# Side-chain swaps in a minibinder for a SaV-like protein

The target is a small, largely helical SaV-like protein, or one domain of it. The binder is an 88-residue helical miniprotein.

Target sequence: MHNSHYKTDKGVQAIDIIDAYELNFNLGNVIKYCCRAGRKAEGSDAKEAALMDLQKAKYYLQKELEKYQDKA

Starting binder: MTPDAILVLYFSYKEDSDSVEEYREISEDLKEALEENGHDPEEVIESLVDYLEEVAEDPDSPFDPEKIRDIVEVLEEALEEERRKRRQ

Predicted structure:
């Protein structure tokens, strides 16, 4: 399969969305980290890992917003 | 597949690595993926280096700047190799 991906039982992965919608690097990473957030190991480390993923998604979203805010 | 989707795929899987050797492996896999999809590795990787250099200097970044700079060094090696191949 050209689109081999390690499915959960749902059959859709973040890269399928990123490629189909032709998202740029920033927005692709937003999608990736949103999909990953909260899927890490349980316990106190799981909460901090989810927070870090959300902070990364927020960072990439902000970088995309800056393209529209940095007008001369 | 677009260049940006390839970057997200390959950079995302390995960005949590603590190993320079793993980053080097990522850069080789990235070059192959870009070429297989009809893209110029030099152009795409150069753009990524510029982006990551800004991330390393950004105090609001959630990424460790030293880790980002290690990645940049590996990518710059990959750029130098591509430039050497093309100059002959």
């Amino acid at each position: 399969m050209h689109n081999s991906h390690y499915k959960t039982d749902k059959g859709v992965q973040a890269i399928d969305i990123i490629d189909a919608y032709e998202l740029n690097f920033n927005l692709g990473n937003v999608i990736k980290y949103c999909c990953r957030a909260g899927r890490k190991a349980e316990g106190s480390d799981a909460k901090e890992a989810a927070l870090m993923d959300l902070q990364k998604a927020k960072y990439y979203l902000q970088k995309e917003l800056e393209k529209y805010q940095d007008k001369a | 597949m677009t260049p940006d989707a390839i970057l997200v795929l390959y950079f995302s899987y390995k960005e949590d690595s603590d190993s320079v050797e793993e980053y080097r492996e990522i850069s080789e896999d990235l070059k192959e993926a870009l070429e297989e999809n009809g893209h110029d590795p030099e152009e795409v990787i150069e753009s990524l280096v510029d982006y990551l250099e800004e991330v390393a200097e950004d105090p609001d970044s959630p990424f460790d700047p030293e880790k980002i700079r290690d990645i940049v060094e590996v990518l710059e090696e990959a750029l130098e190799e591509e430039r050497r191949k093309r100059r002959q």

The target's site spans helical residues, including Phe25, Lys32, Tyr33, Lys56, Tyr59 and Tyr60, and loop residues such as Glu22 and Asn24. The binder meets it with helices 1 and 3 and adjoining loops.

Every structure and binding outcome here is computed, not measured. Each step makes swaps in the working design, the best binder so far, and is compared with it.

## Step 1: Tyr51→Gln and Phe63→Tyr

With Tyr51→Gln and Phe63→Tyr, predicted affinity holds level. Gln51, in helix 3, still touches the target's Phe25 but loses the tyrosine's contacts with target Asn26 and Tyr60. In the following loop, Tyr63 adds hydrogen bonds to target Tyr33 and Tyr60 while leaving Tyr59. Gains and losses may cancel, and neither swap is kept.

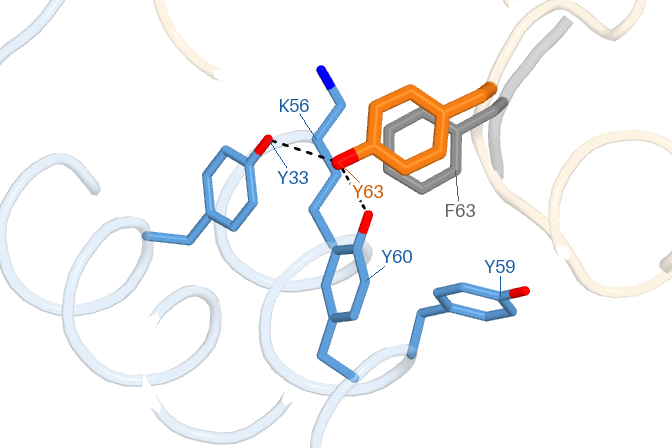
Phe63→Tyr near target Tyr33, Lys56, Tyr59 and Tyr60, with the old side chain gray, the new one orange and target residues blue. Only one of the repeated predictions is pictured each time, with dashes for its possible hydrogen bonds; only those that persist from model to model count as bonds in the text.

## Step 2: Ser12→Trp and Pro62→His

Ser12→Trp with Pro62→His is expected to reduce affinity. Ser12, in helix 1, hydrogen-bonds to target Asn29 and Lys32, while Pro62 rests against target Gln55, Lys56 and Tyr59. The variant has no reliable modelled placement, so crowding by tryptophan or a looser loop without proline are only guesses. Both swaps are dropped.

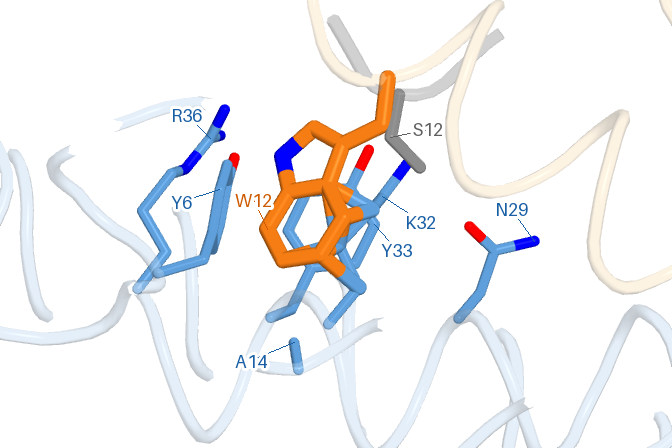
Ser12→Trp near target Asn29, Lys32, Tyr33 and Arg36.

## Step 3: Met1→Thr and Asp58→Tyr

The binder carrying Met1→Thr and Asp58→Tyr is predicted to bind more weakly. Met1 lies against target Asp19, and the loop residue Asp58 hydrogen-bonds to target Tyr59. Threonine may be too short or tyrosine too bulky, but the variant's position is too uncertain to tell. The working design stands.

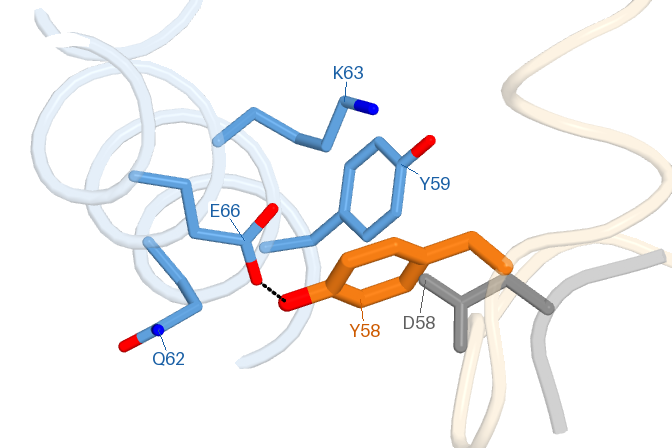
Asp58→Tyr beside target Tyr59, Gln62, Lys63 and Glu66.

## Step 4: Phe63→His and Glu73→Ala

After Phe63→His and Glu73→Ala, predicted affinity rises sharply. His63 keeps the phenylalanine's packing against target Lys56 and Tyr60, gives up Tyr59, and adds a hydrogen bond to Tyr60. A polar ring plausibly suits these neighbours, which combine greasy surfaces with polar tips. Elsewhere, the binder's Thr2 backbone gains a hydrogen bond to target Asp19, and its Ala5 settles against Ile18 and Asp19.

Step 1 produced similar hydrogen bonds without a gain, however. Position 73, in helix 4, makes no lasting target contact, but alanine might favor that helix. Neither swap can take sole credit, and both enter the working design.

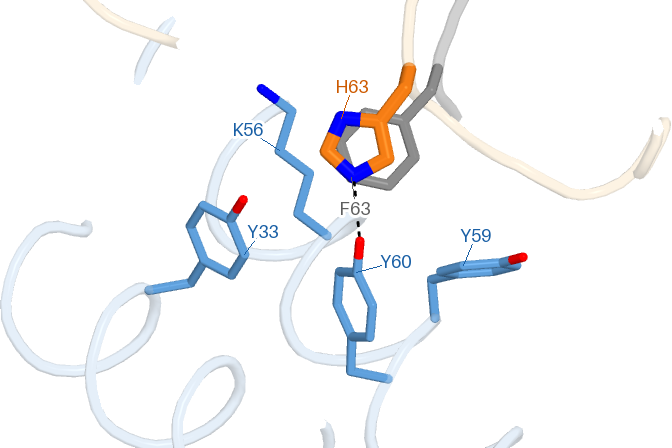
Phe63→His among target Tyr33, Lys56, Tyr59 and Tyr60.

## Step 5: Glu15→Leu and Leu48→Ile

Glu15→Leu and Leu48→Ile are predicted to destabilize the complex severely. Glu15, in helix 1, forms salt bridges with target Lys32 and Lys56 and a hydrogen bond with Tyr33. Leucine can form neither kind of bond and only grazes Tyr33. Since Ile48 preserves the contact with target Phe25, the lost carboxylate is the likelier cause. Both are discarded.

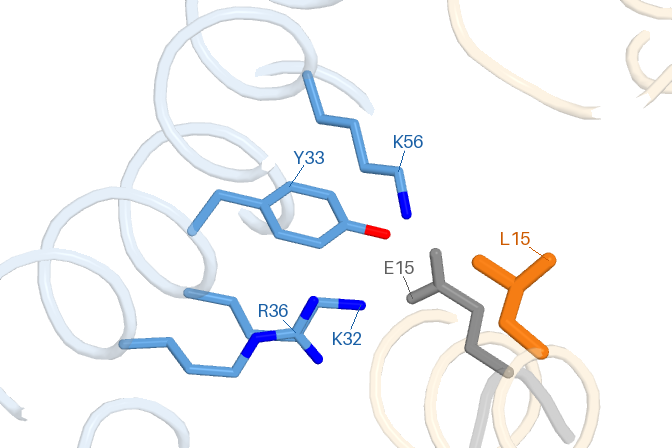
Glu15→Leu facing target Lys32, Tyr33, Arg36 and Lys56.

## Step 6: Phe11→Glu and Pro62→Lys

Predicted affinity falls steeply with Phe11→Glu and Pro62→Lys. The binder's Phe11 packs against target Phe25, and its Pro62 sits against target Lys56. No dependable arrangement emerges for the variant, but a charge against the aromatic ring, or one lysine beside another, could be costly. Neither is retained.

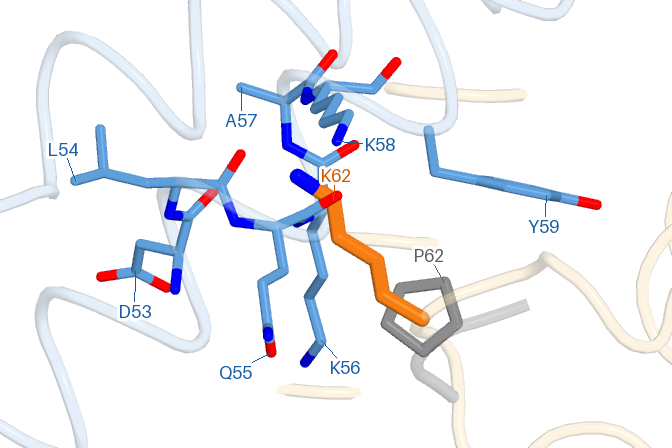
Pro62→Lys, with the variant overlaid on the earlier design's pose, near target Gln55, Lys56 and Tyr59.

## Step 7: Lys14→Leu and Ile68→Met

Together, Lys14→Leu and Ile68→Met are expected to enhance affinity. These positions, in helices 1 and 4, have no steady hold on the target before or after, so contacts do not explain the result. Better packing within the binder is one possibility. Both swaps are carried forward.

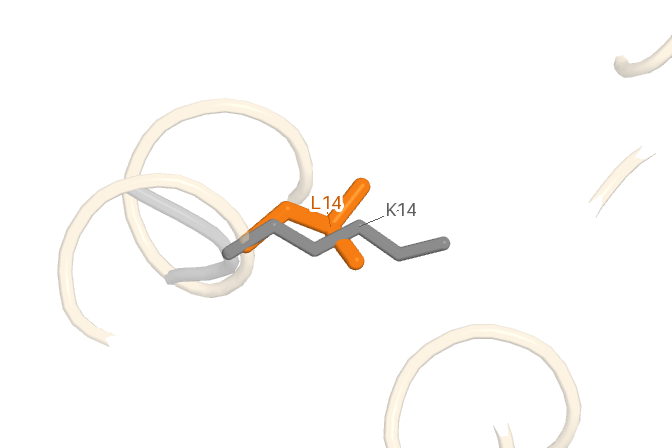
Lys14→Leu, with no target residue near enough to draw.

## Step 8: Lys31→Gly and Arg87→Asn

Lys31→Gly and Arg87→Asn leave predicted affinity about the same. They remove positive charges from helices 2 and 4, where neither old nor new residues engage the target. The working design is unchanged.

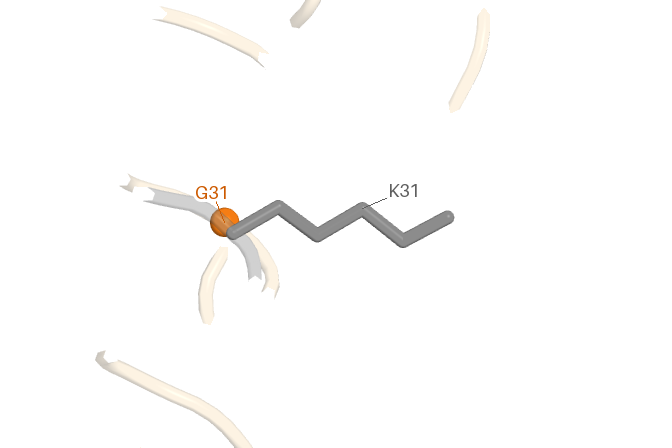
Lys31→Gly, with no target residue within drawing range.

## Step 9: Glu35→Ala and Glu54→Gly

Glu35→Ala with Glu54→Gly makes little difference to predicted binding. Position 35 is off the interface. Gly54, in helix 3, forfeits the glutamate's salt bridge to target Lys63, suggesting that this pairing is dispensable. The swaps are set aside.

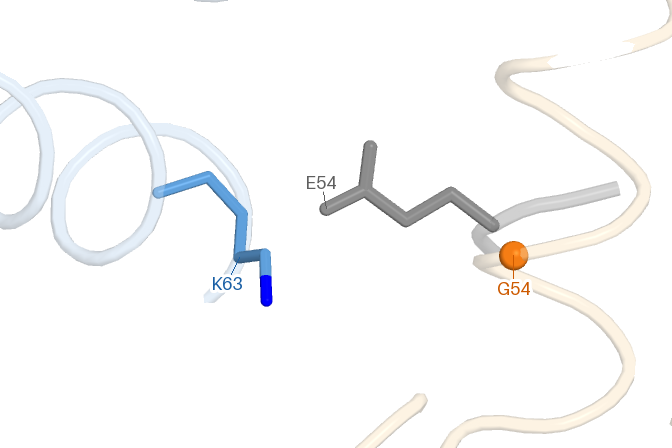
Glu54→Gly beside target Lys63.

## Step 10: Asp58→His and His63→Tyr

With Asp58→His and His63→Tyr, the binder is predicted to bind about as tightly. His58 packs against target Tyr59 and Lys63, replacing a hydrogen bond and a salt bridge. The binder's Tyr63 keeps the histidine's contacts and adds a hydrogen bond to target Tyr33. Either polar ring seems acceptable there, but neither swap is adopted.

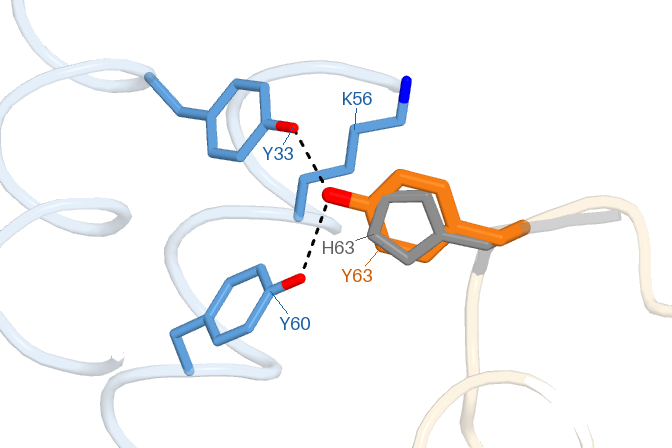
His63→Tyr among target Tyr33, Lys56 and Tyr60.

## Step 11: Ile45→Leu and Glu46→Gln

Predicted affinity is essentially unmoved by Ile45→Leu and Glu46→Gln. Both are conservative swaps in a part of helix 3 that makes no persistent target contact. They are not kept.

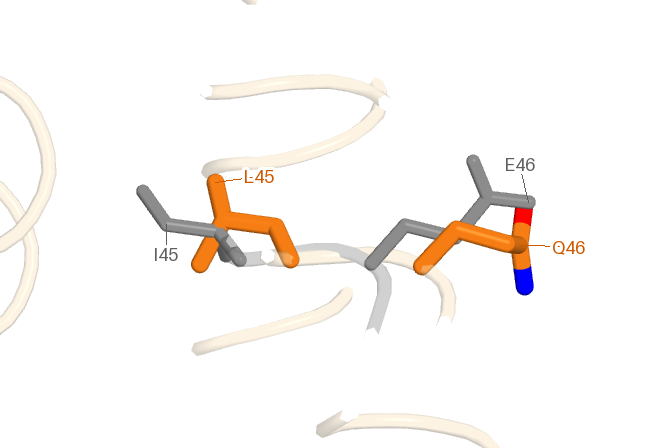
Ile45→Leu and Glu46→Gln, with no target residue close enough to show.

## Step 12: Ser17→Ala and Ile45→Leu

Pairing Ser17→Ala with Ile45→Leu yields no clear change in predicted affinity. Neither position holds the target directly. Binder Tyr51 gains contact with target Lys63, and binder Leu52 with target Phe25, without evident benefit. The working design stays.

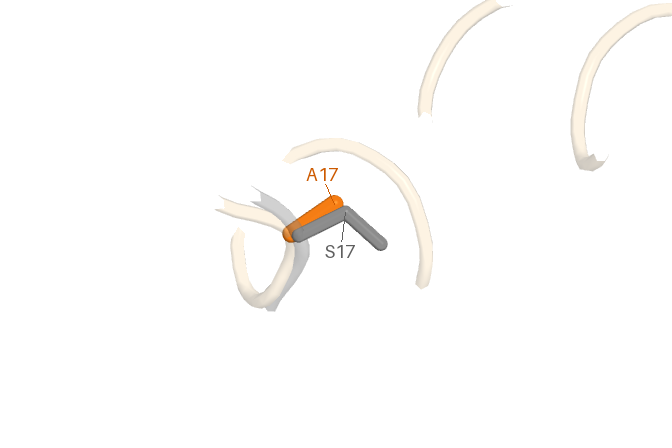
Ser17→Ala, with no target residue near enough to appear.

## Step 13: Asp60→Ala and Arg87→Asn

Asp60→Ala and Arg87→Asn are predicted to leave the complex about as stable. Loop position 60 only brushes target Tyr59 with either side chain, and position 87 remains off the interface. Neither swap goes forward.

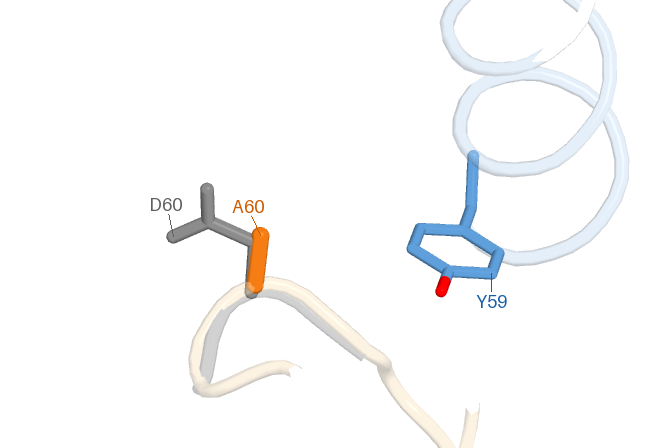
Asp60→Ala next to target Tyr59.

## Step 14: Asp16→Ala and Asp58→Asn

Expected affinity stays level after Asp16→Ala and Asp58→Asn. Ala16 loses a salt bridge to target Lys40. Asn58 still leans on target Tyr59 but loses the hydrogen bond to it and the salt bridge to target Lys63. These pairings may be solvent-exposed enough for water to replace them. Both aspartates stay.

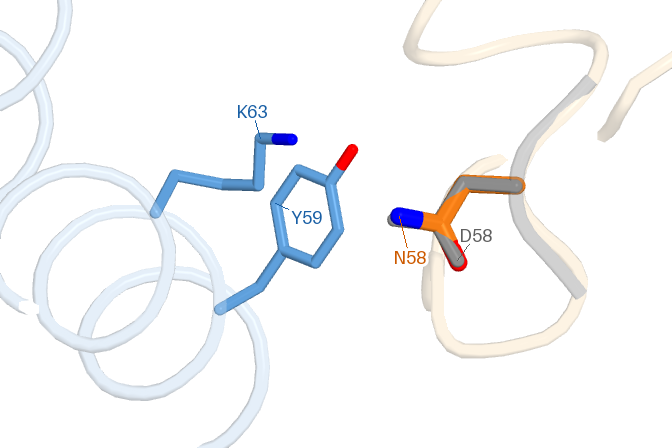
Asp58→Asn near target Tyr59 and Lys63.

## Step 15: Ser17→Ala and Ala33→Phe

Ser17→Ala with Ala33→Phe has little effect on predicted affinity. The new ring in helix 2 finds no steady target partner, nor does Ala17. Binder Ser12 trades packing for a hydrogen bond with target Lys32. Neither swap is taken up.

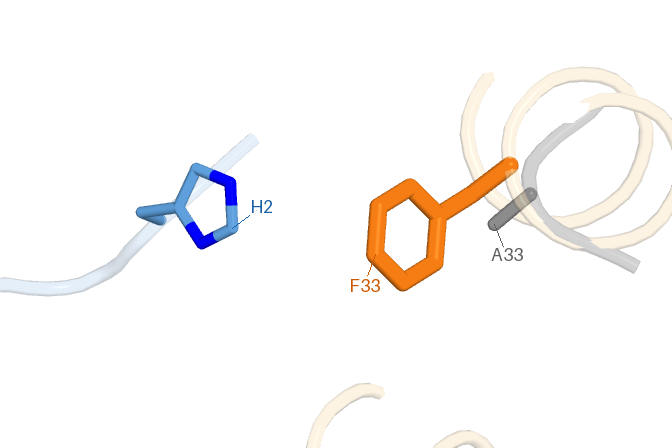
Ala33→Phe near target His2.

## Step 16: Tyr51→His and Val74→Ala

Tyr51→His and Val74→Ala give much the same predicted binding. His51 touches target Phe25 as the tyrosine does, so a smaller ring seems sufficient. Position 74 lies outside the interface. The working design is retained.

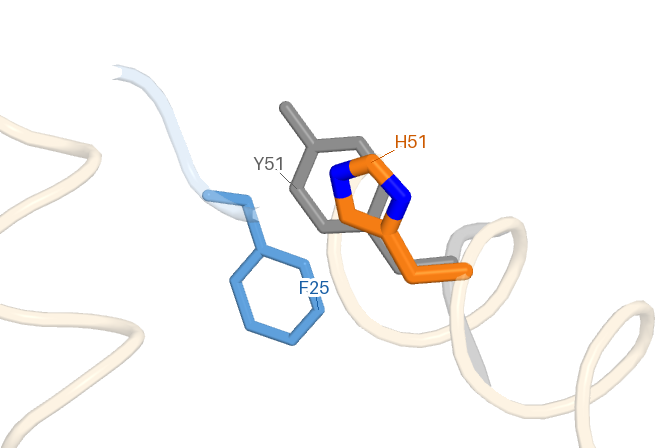
Tyr51→His against target Phe25.

## The resulting design

The best design comes from step 7 and carries Lys14→Leu, Phe63→His, Ile68→Met and Glu73→Ala. It is predicted to bind far more tightly than the starting binder, with a confidently modelled interface.

Final binder: MTPDAILVLYFSYLEDSDSVEEYREISEDLKEALEENGHDPEEVIESLVDYLEEVAEDPDSPHDPEKMRDIVAVLEEALEEERRKRRQ

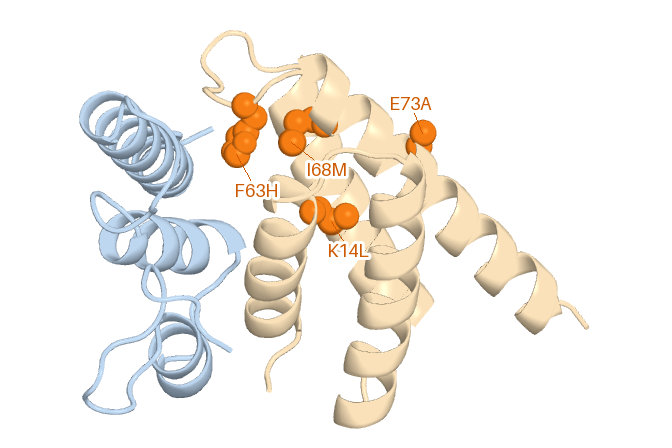
The final complex, with the target pale blue, the binder pale orange and the changed side chains as orange spheres.

## What this target wants from a binder

The predictions favor nonpolar cover for target Phe25, supplied by binder Leu7, Val8, Phe11 and Leu48, with more latitude at position 51. They favor a carboxylate at binder position 15, reaching target Lys32, Lys56 and Tyr33. In the binder's loop, they favor Pro62 against target Gln55, Lys56 and Tyr59, and a polar ring, histidine or tyrosine, at 63 to hydrogen-bond with target Tyr60. The salt bridges from binder positions 16, 54 and 58 appear optional, while swaps away from the interface can matter.

Avoid a hydrophobic residue at binder position 15, a charge at 11 and replacements for Pro62, and be wary of tryptophan at 12, tyrosine at 58 and shortening Met1. Each warning rests on paired swaps, so the blame on any single residue remains an inference.